# Shaping a minibinder against a viral DUF1832 protein

The target was a DUF1832 domain-containing protein from a viral metagenome, and the sequence used may be just one domain of it. Its site combined an exposed strand edge with a neighbouring, largely helical surface where hydrophobic side chains lay among polar and charged ones.

Target sequence: MKLSVLERITLQNLLPAKGSYTNLKLLRVAREALSFTDAEHKVLNFRQEGEGDKTRTVWNIQQLVDKRTNLPIKGESDFIMKMVNANPENYEMRPILEDANINLGEVVTHMIIKELKSLEEKELLDQTLFTLFEKFIVSNQSEPLKIVK

The starting binder, 73 residues long: QFYEEIPTNSGAWKRVRKRFMRTHPDVVAVLRDPNASEEEVEEGLEELEEMAAEAGANMGFYIRLFLYQLRNQ

Co-folded model of the target and the binder:
Amino acid sequence: MKLSVLERITLQNLLPAKGSYTNLKLLRVAREALSFTDAEHKVLNFRQEGEGDKTRTVWNIQQLVDKRTNLPIKGESDFIMKMVNANPENYEMRPILEDANINLGEVVTHMIIKELKSLEEKELLDQTLFTLFEKFIVSNQSEPLKIVK
Amino acid sequence: QFYEEIPTNSGAWKRVRKRFMRTHPDVVAVLRDPNASEEEVEEGLEELEEMAAEAGANMGFYIRLFLYQLRNQ
Repeated sequence: MKLSVLERITLQNLLPAKGSYTNLKLLRVAREALSFTDAEHKVLNFRQEGEGDKTRTVWNIQQLVDKRTNLPIKGESDFIMKMVNANPENYEMRPILEDANINLGEVVTHMIIKELKSLEEKELLDQTLFTLFEKFIVSNQSEPLKIVK
Repeated sequence: QFYEEIPTNSGAWKRVRKRFMRTHPDVVAVLRDPNASEEEVEEGLEELEEMAAEAGANMGFYIRLFLYQLRNQ
């Protein structure tokens, strides 16, 4: 299943913390698969901003690339905007990280489906949970019976 | 847009992290050690997960981020 950075974060926080010994072993494997590698961490640059209860966790999603050098452009937002406006054909936005293809296994997938259905019943879906609900529930219901992936 | 953010439990996580570092310095030392065995690391993370669960917070992502940050200080 292809998952965005935000979906990977959301799933890591959605997985149950408790269960049978067998289920906890499967959850450990799934958490590793959802976790970011050292290389991914370096480009995403997860950081804490703000104070107290207004603290938020922030990461990079896109970068501006100079098409002539194939290198990212760094600097203040106003400076970057001026560069792009002067010669817009020389630049493009590229994602920092492509969506990852992650296999969670049947058991963990079922756990996620149960949790998403519970959240939907409570009217607690937000936009990120909405995309996960479509991936795990809606797409799974509409697919023909396919045994192999 | 160049970045995304989440506010959910970020402040609560900071409080759990601070408490864990104060009360479990030996476990923090194990988690920080790149030569620690996978089993030692998983046992240490389980202790942190228990503390986060007692605080009533969903912190799975933050706990894994903490491990990365400890090893890349």

All the structures and binding outcomes here were computed, and none was measured. Each step made a pair of swaps in the binder and was compared with the parent sequence, meaning the best design up to that point.

## The fourth helix and its surroundings

The first step combined M59L, in a loop, with L65M, in the binder's fourth helix, and computed binding went down. Position 59 only grazed target N13 with either side chain, and methionine at 65 lay against target F46 as leucine had. Binder K14 lost touch with target T55, but the contacts offered no clear cause, and the starting design remained the parent.

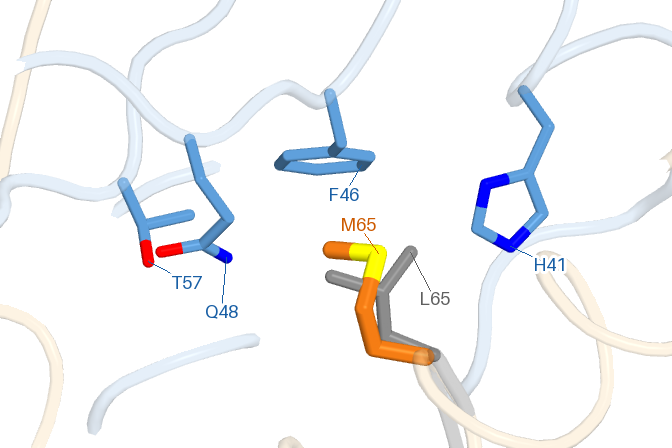
L65M near target H41, F46, Q48 and T57, with the old side chain gray, the new one orange and target residues blue. Dashes in these pictures mark polar contacts in a single prediction; the text goes by what most predictions agree on, which may be fewer bonds.

E4Y in the binder's strand and N58I in the loop before the fourth helix also lowered computed binding. Tyrosine kept the glutamate's backbone hydrogen bond to target W59 and its packing on W59 and I61. Isoleucine still touched target N13 but, lacking an amide, could not hydrogen bond to its backbone as N58 had. That may have mattered, as may the lost contact between binder F61 and target T57.

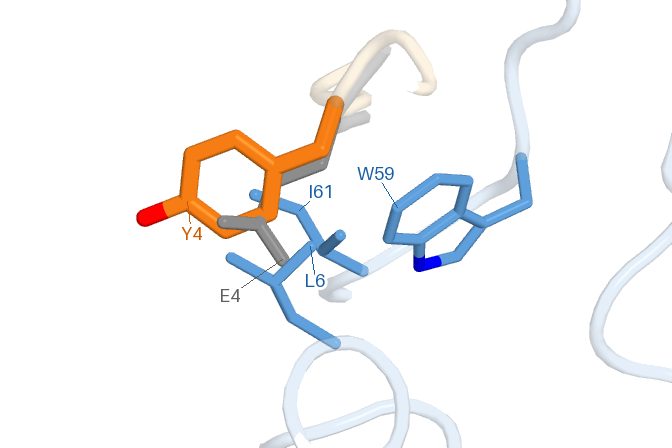
E4Y beside target L6, W59 and I61.

With Y62H and Y68Q, both in the fourth helix, computed binding fell sharply. Y62 had only brushed the target, whereas Y68 had rested on target D38 and H41. The variant could not be placed reliably, so losing the ring at 68 was a plausible but unproven cause.

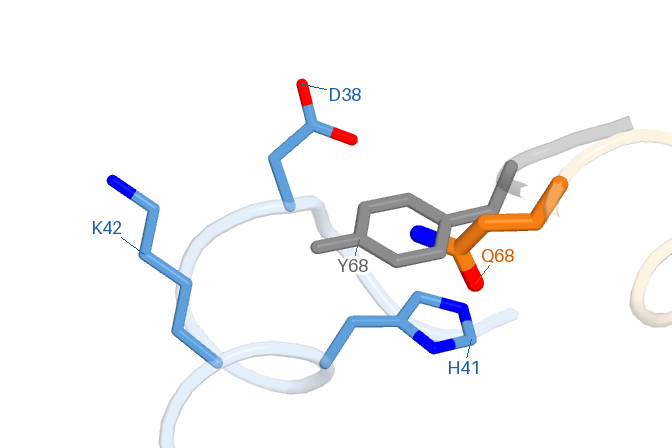
Y68Q with target D38, H41 and K42.

Next came E42D in the third helix and F61E in the fourth, and computed binding dropped steeply. E42 had lain against target R28, close to the like-charged E32. F61 had nestled among target I9, Q12, F36, F46 and T57, a largely nonpolar pocket where burying a carboxylate should be costly. No dependable bound structure emerged.

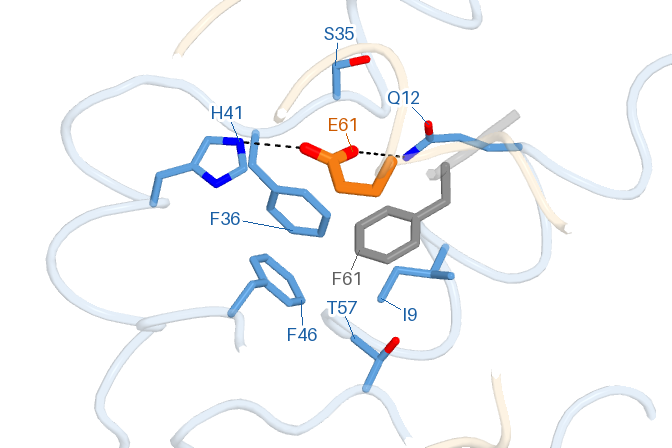
F61E among target I9, Q12, F36, F46 and T57.

Pairing F61E with F2M, near the binder's N-terminus, sent computed binding far down as well. F2 had made a backbone hydrogen bond to target I61 and leaned on Q63 and M93. The new complex was again too uncertain to read, but two collapses sharing F61E pointed to the pocket needing its hydrophobic occupant.

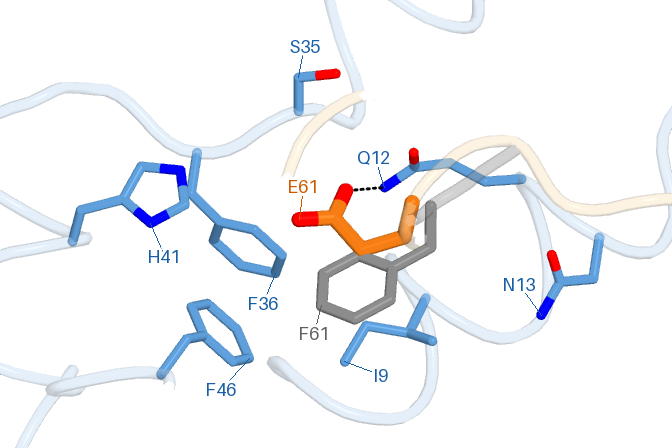
F61E with target I9, N13, F36, H41 and F46.

## The paired strand and the first helix

Computed binding went up with E4Q in the strand and Y62Q in the fourth helix. Q4 kept the backbone bond to target W59 and the packing on W59 and I61, and also reached L6. A neutral amide may suit those hydrophobic neighbours better than a charge. Q62 made no persistent contact in this model, though Y62 had contributed little. Elsewhere, binder T8 and S10 gained hydrogen bonds to the backbone of target T57 and G52, respectively. Both swaps entered the parent sequence.

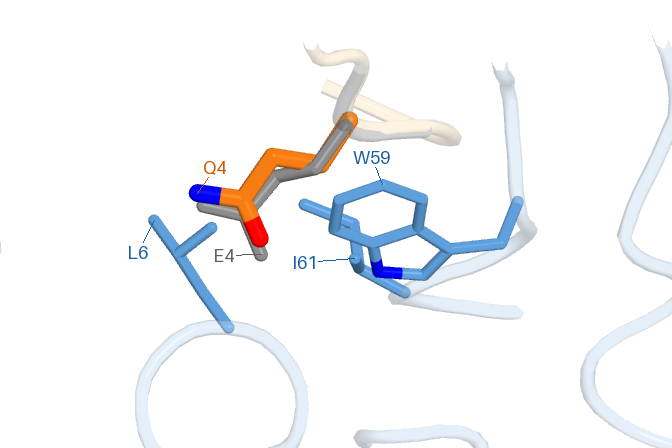
E4Q against target L6, W59 and I61.

I6A in the strand, with S10Q in the first helix, left computed binding about level. Alanine preserved the backbone bond to target T57 and still touched W59, suggesting that the main chain did much of the work there. Q10 stayed on target T55 and traded serine's bond to G52 for packing on Q48. The parent was retained.

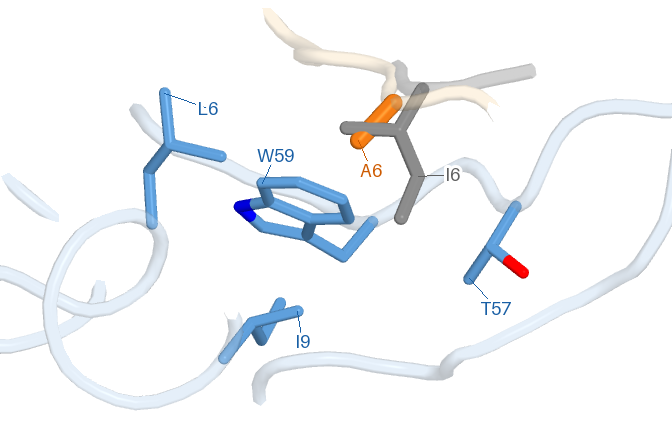
I6A near target L6, I9, T57 and W59.

## The third helix and the strand

P7D, in the loop after the strand, and E49R, in the third helix, raised computed binding. Position 7 barely reached target T55 and R56 before or after. E49 had formed a salt bridge with target R31, and arginine kept the packing while putting like charges together, so the local contacts did not explain the gain. A small shift in fit might have: binder I6 now met target L6, and binder S10 and K14 gained hydrogen bonds to T55, although binder T8 lost several contacts. This pair was carried forward.

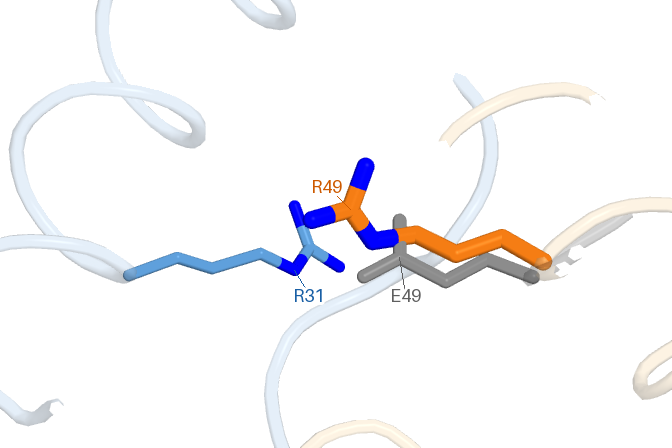
E49R next to target R31.

The strand swaps Q4I and E5A brought computed binding down. I4 reproduced the glutamine's contacts with target W59 and I61. A5 touched target R56 but gave up the glutamate's salt bridge to it and the packing on V58. Stripping back position 5 was the visible loss, though Q4I could have contributed.

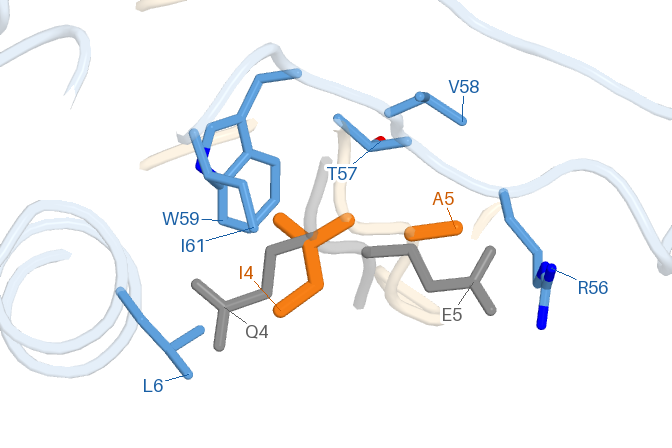
Q4I and E5A along target L6, R56, V58, W59 and I61.

Computed binding hardly moved with Y3I in the strand and Q62E in the fourth helix. Isoleucine covered target V58 as tyrosine had. In the current parent, binder Q62 hydrogen bonded to target N13, which glutamate only skimmed. A new bond from binder Q69 to target Q48 may have compensated. Neither swap was kept.

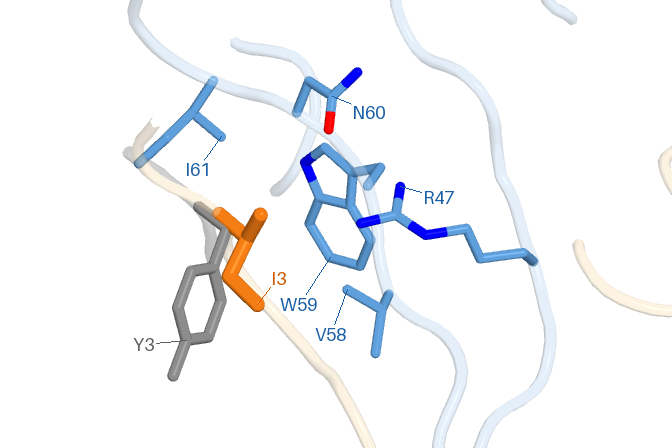
Y3I near target R47, V58, W59 and N60.

## Polar contacts of the first and fourth helices

S10D in the first helix and Y68R in the fourth reduced computed binding. S10 had hydrogen bonded to target Q48 and the T55 backbone, while aspartate held no stable contact. R68 still lay on target H41 and formed a salt bridge with D38. That attractive pairing apparently could not offset the loss of the serine's bonds, the tyrosine's ring, or both.

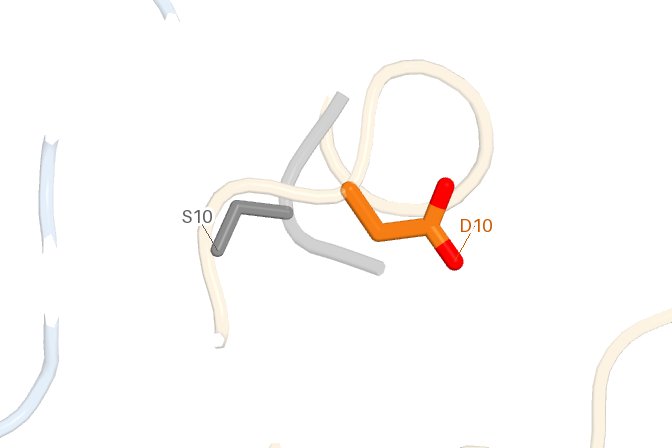
S10D, with the old binder laid onto the new pose and no target residue near enough to draw.

With A57L, in the loop before the fourth helix, and N72H, near that helix's end, computed binding rose. Position 57 had no lasting target contact in either form. N72 had scarcely reached target D38, but histidine donated a hydrogen bond to the carboxylate. This was the most direct explanation, although leucine may have helped indirectly, and binder R49 gained packing on target A17. The variant became the parent sequence.

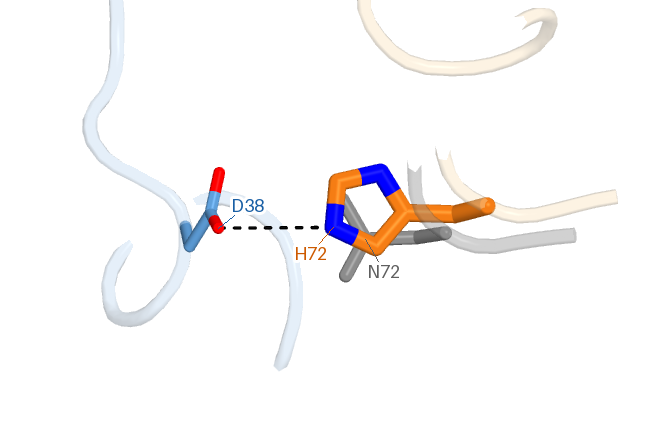
N72H beside target D38.

## Along the strand edge

E5D in the strand and Q69R in the fourth helix made little difference to computed binding. The shorter acid kept both the salt bridge with target R56 and the packing on V58. R69 hydrogen bonded to the backbone of target F46, where glutamine had merely brushed Q48, while binder F2 and I6 each lost some packing. The parent stood.

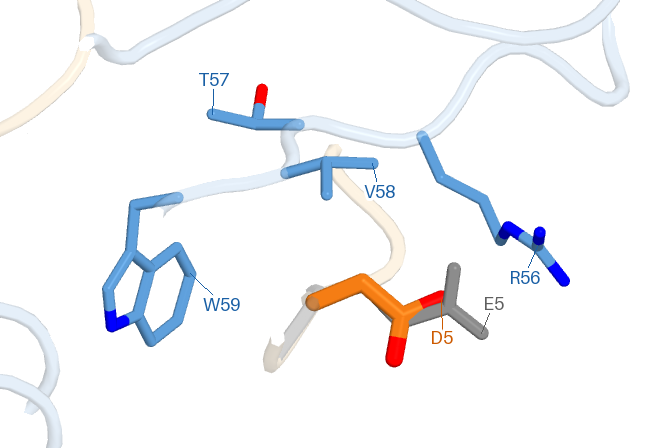
E5D with target R56, T57, V58 and W59.

After F2L near the N-terminus and E5Q in the strand, computed binding was again essentially unchanged. L2 held the backbone bond to target I61 and the contact with M93, touching target Q62 instead of Q63. Q5 replaced the salt bridge to target R56 with a hydrogen bond and stayed on V58, suggesting that a polar partner for the arginine could suffice without a charge. These swaps were not adopted.

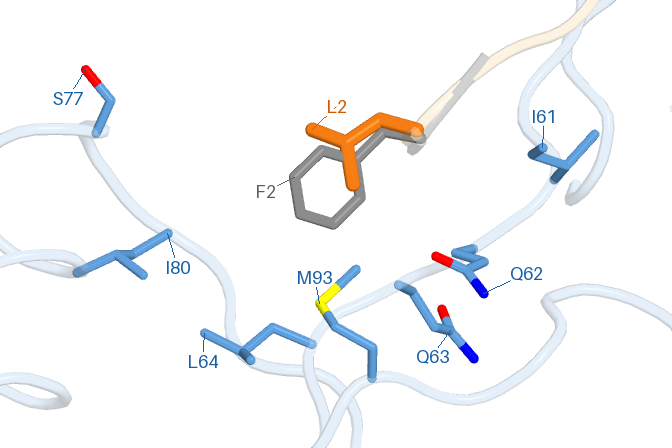
F2L among target I61, Q62, Q63 and M93.

Computed binding declined with I6Y in the strand and Q62N in the fourth helix. Tyrosine kept the backbone bond to target T57 and the contact with W59, but packed on I9 instead of T57. The shorter N62 lost glutamine's hydrogen bond to target N13, and binder R64 let go of target S35. Since that N13 bond had gone before without a net cost, the bulky ring may have disturbed the fit.

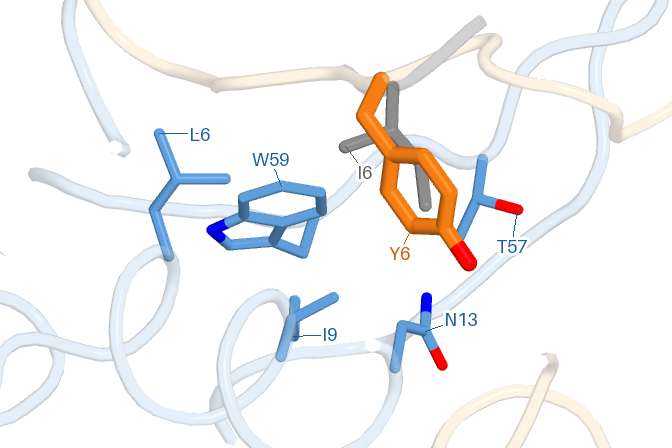
I6Y near target L6, I9, N13, T57 and W59.

Q4I in the strand, this time with K14Y in the first helix, drove computed binding far down. I4 still touched target W59 and I61 but lost L6 and the backbone bond to W59. K14 had hydrogen bonded to target T55 and the G52 backbone, whereas tyrosine barely met G52. Isoleucine had kept its backbone bond when tried earlier, so losing the lysine's grip on this turn may have loosened the strand too.

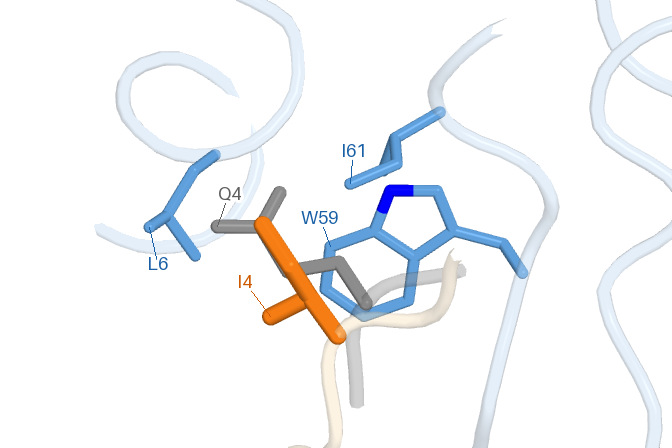
Q4I against target L6, W59 and I61.

Q4L in the strand and A53Q in the third helix took computed binding down. Leucine preserved the contacts with target W59 and I61 but missed L6. Q53 packed on target A17 and K18, where alanine had only grazed A17, and binder E42 came close to the like-charged target E32. The lost packing or that repulsion may have outweighed the added contact.

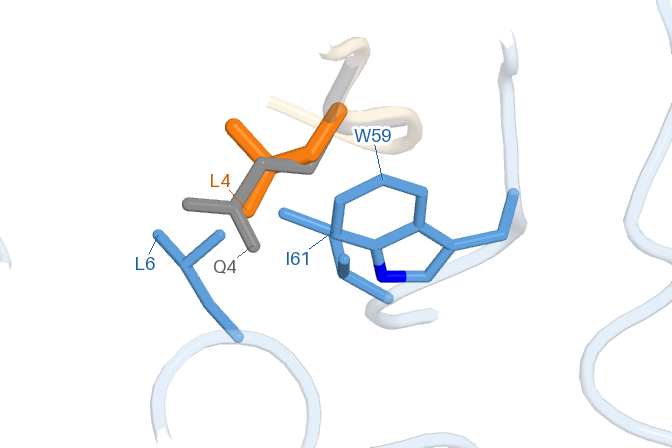
Q4L beside target L6, W59 and I61.

## What the target wants

The best design overall carried E4Q, P7D, E49R, A57L, Y62Q and N72H. Its computed binding was far above that of the start, and its interface was predicted with confidence.

Final sequence: QFYQEIDTNSGAWKRVRKRFMRTHPDVVAVLRDPNASEEEVEEGLEELREMAAEAGLNMGFQIRLFLYQLRHQ

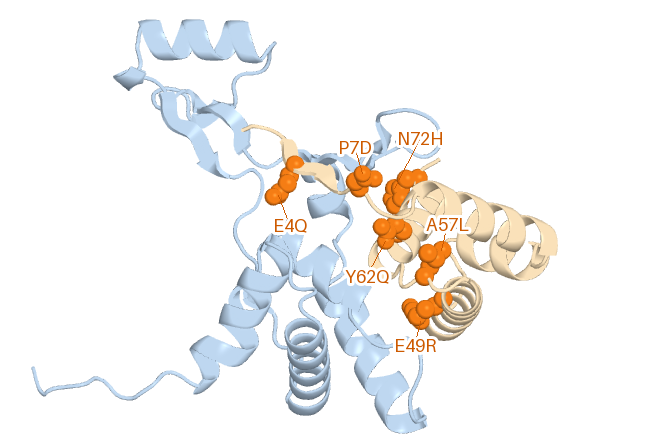
The final complex, with the target pale blue, the binder pale orange and the side chains that differ from the start as orange spheres.

The predictions favored a binder that pairs its backbone at positions 2, 4 and 6 with target I61, W59 and T57, and fills the pocket around target I9, F36 and F46 with a hydrophobic ring like F61. Along the strand they favored glutamine at 4, an acid or amide at 5 facing target R56, and a small or aliphatic residue at 6. Aliphatic replacements were tolerated at 2 and 3.

Around this core, they favored hydrogen bonding from binder S10 and K14 to the target's G52–T55 turn, from N58 to target N13, and from H72 to target D38, with Y68 resting on target D38 and H41.

The clearest thing to avoid was an acid at 61. Large hydrophobic residues at 4, alanine at 5, aspartate at 10, tyrosine at 6 or 14, and replacements for Y68 also appeared only in designs with weaker predicted binding. Because swaps always came in pairs, these single-position preferences remain inferences.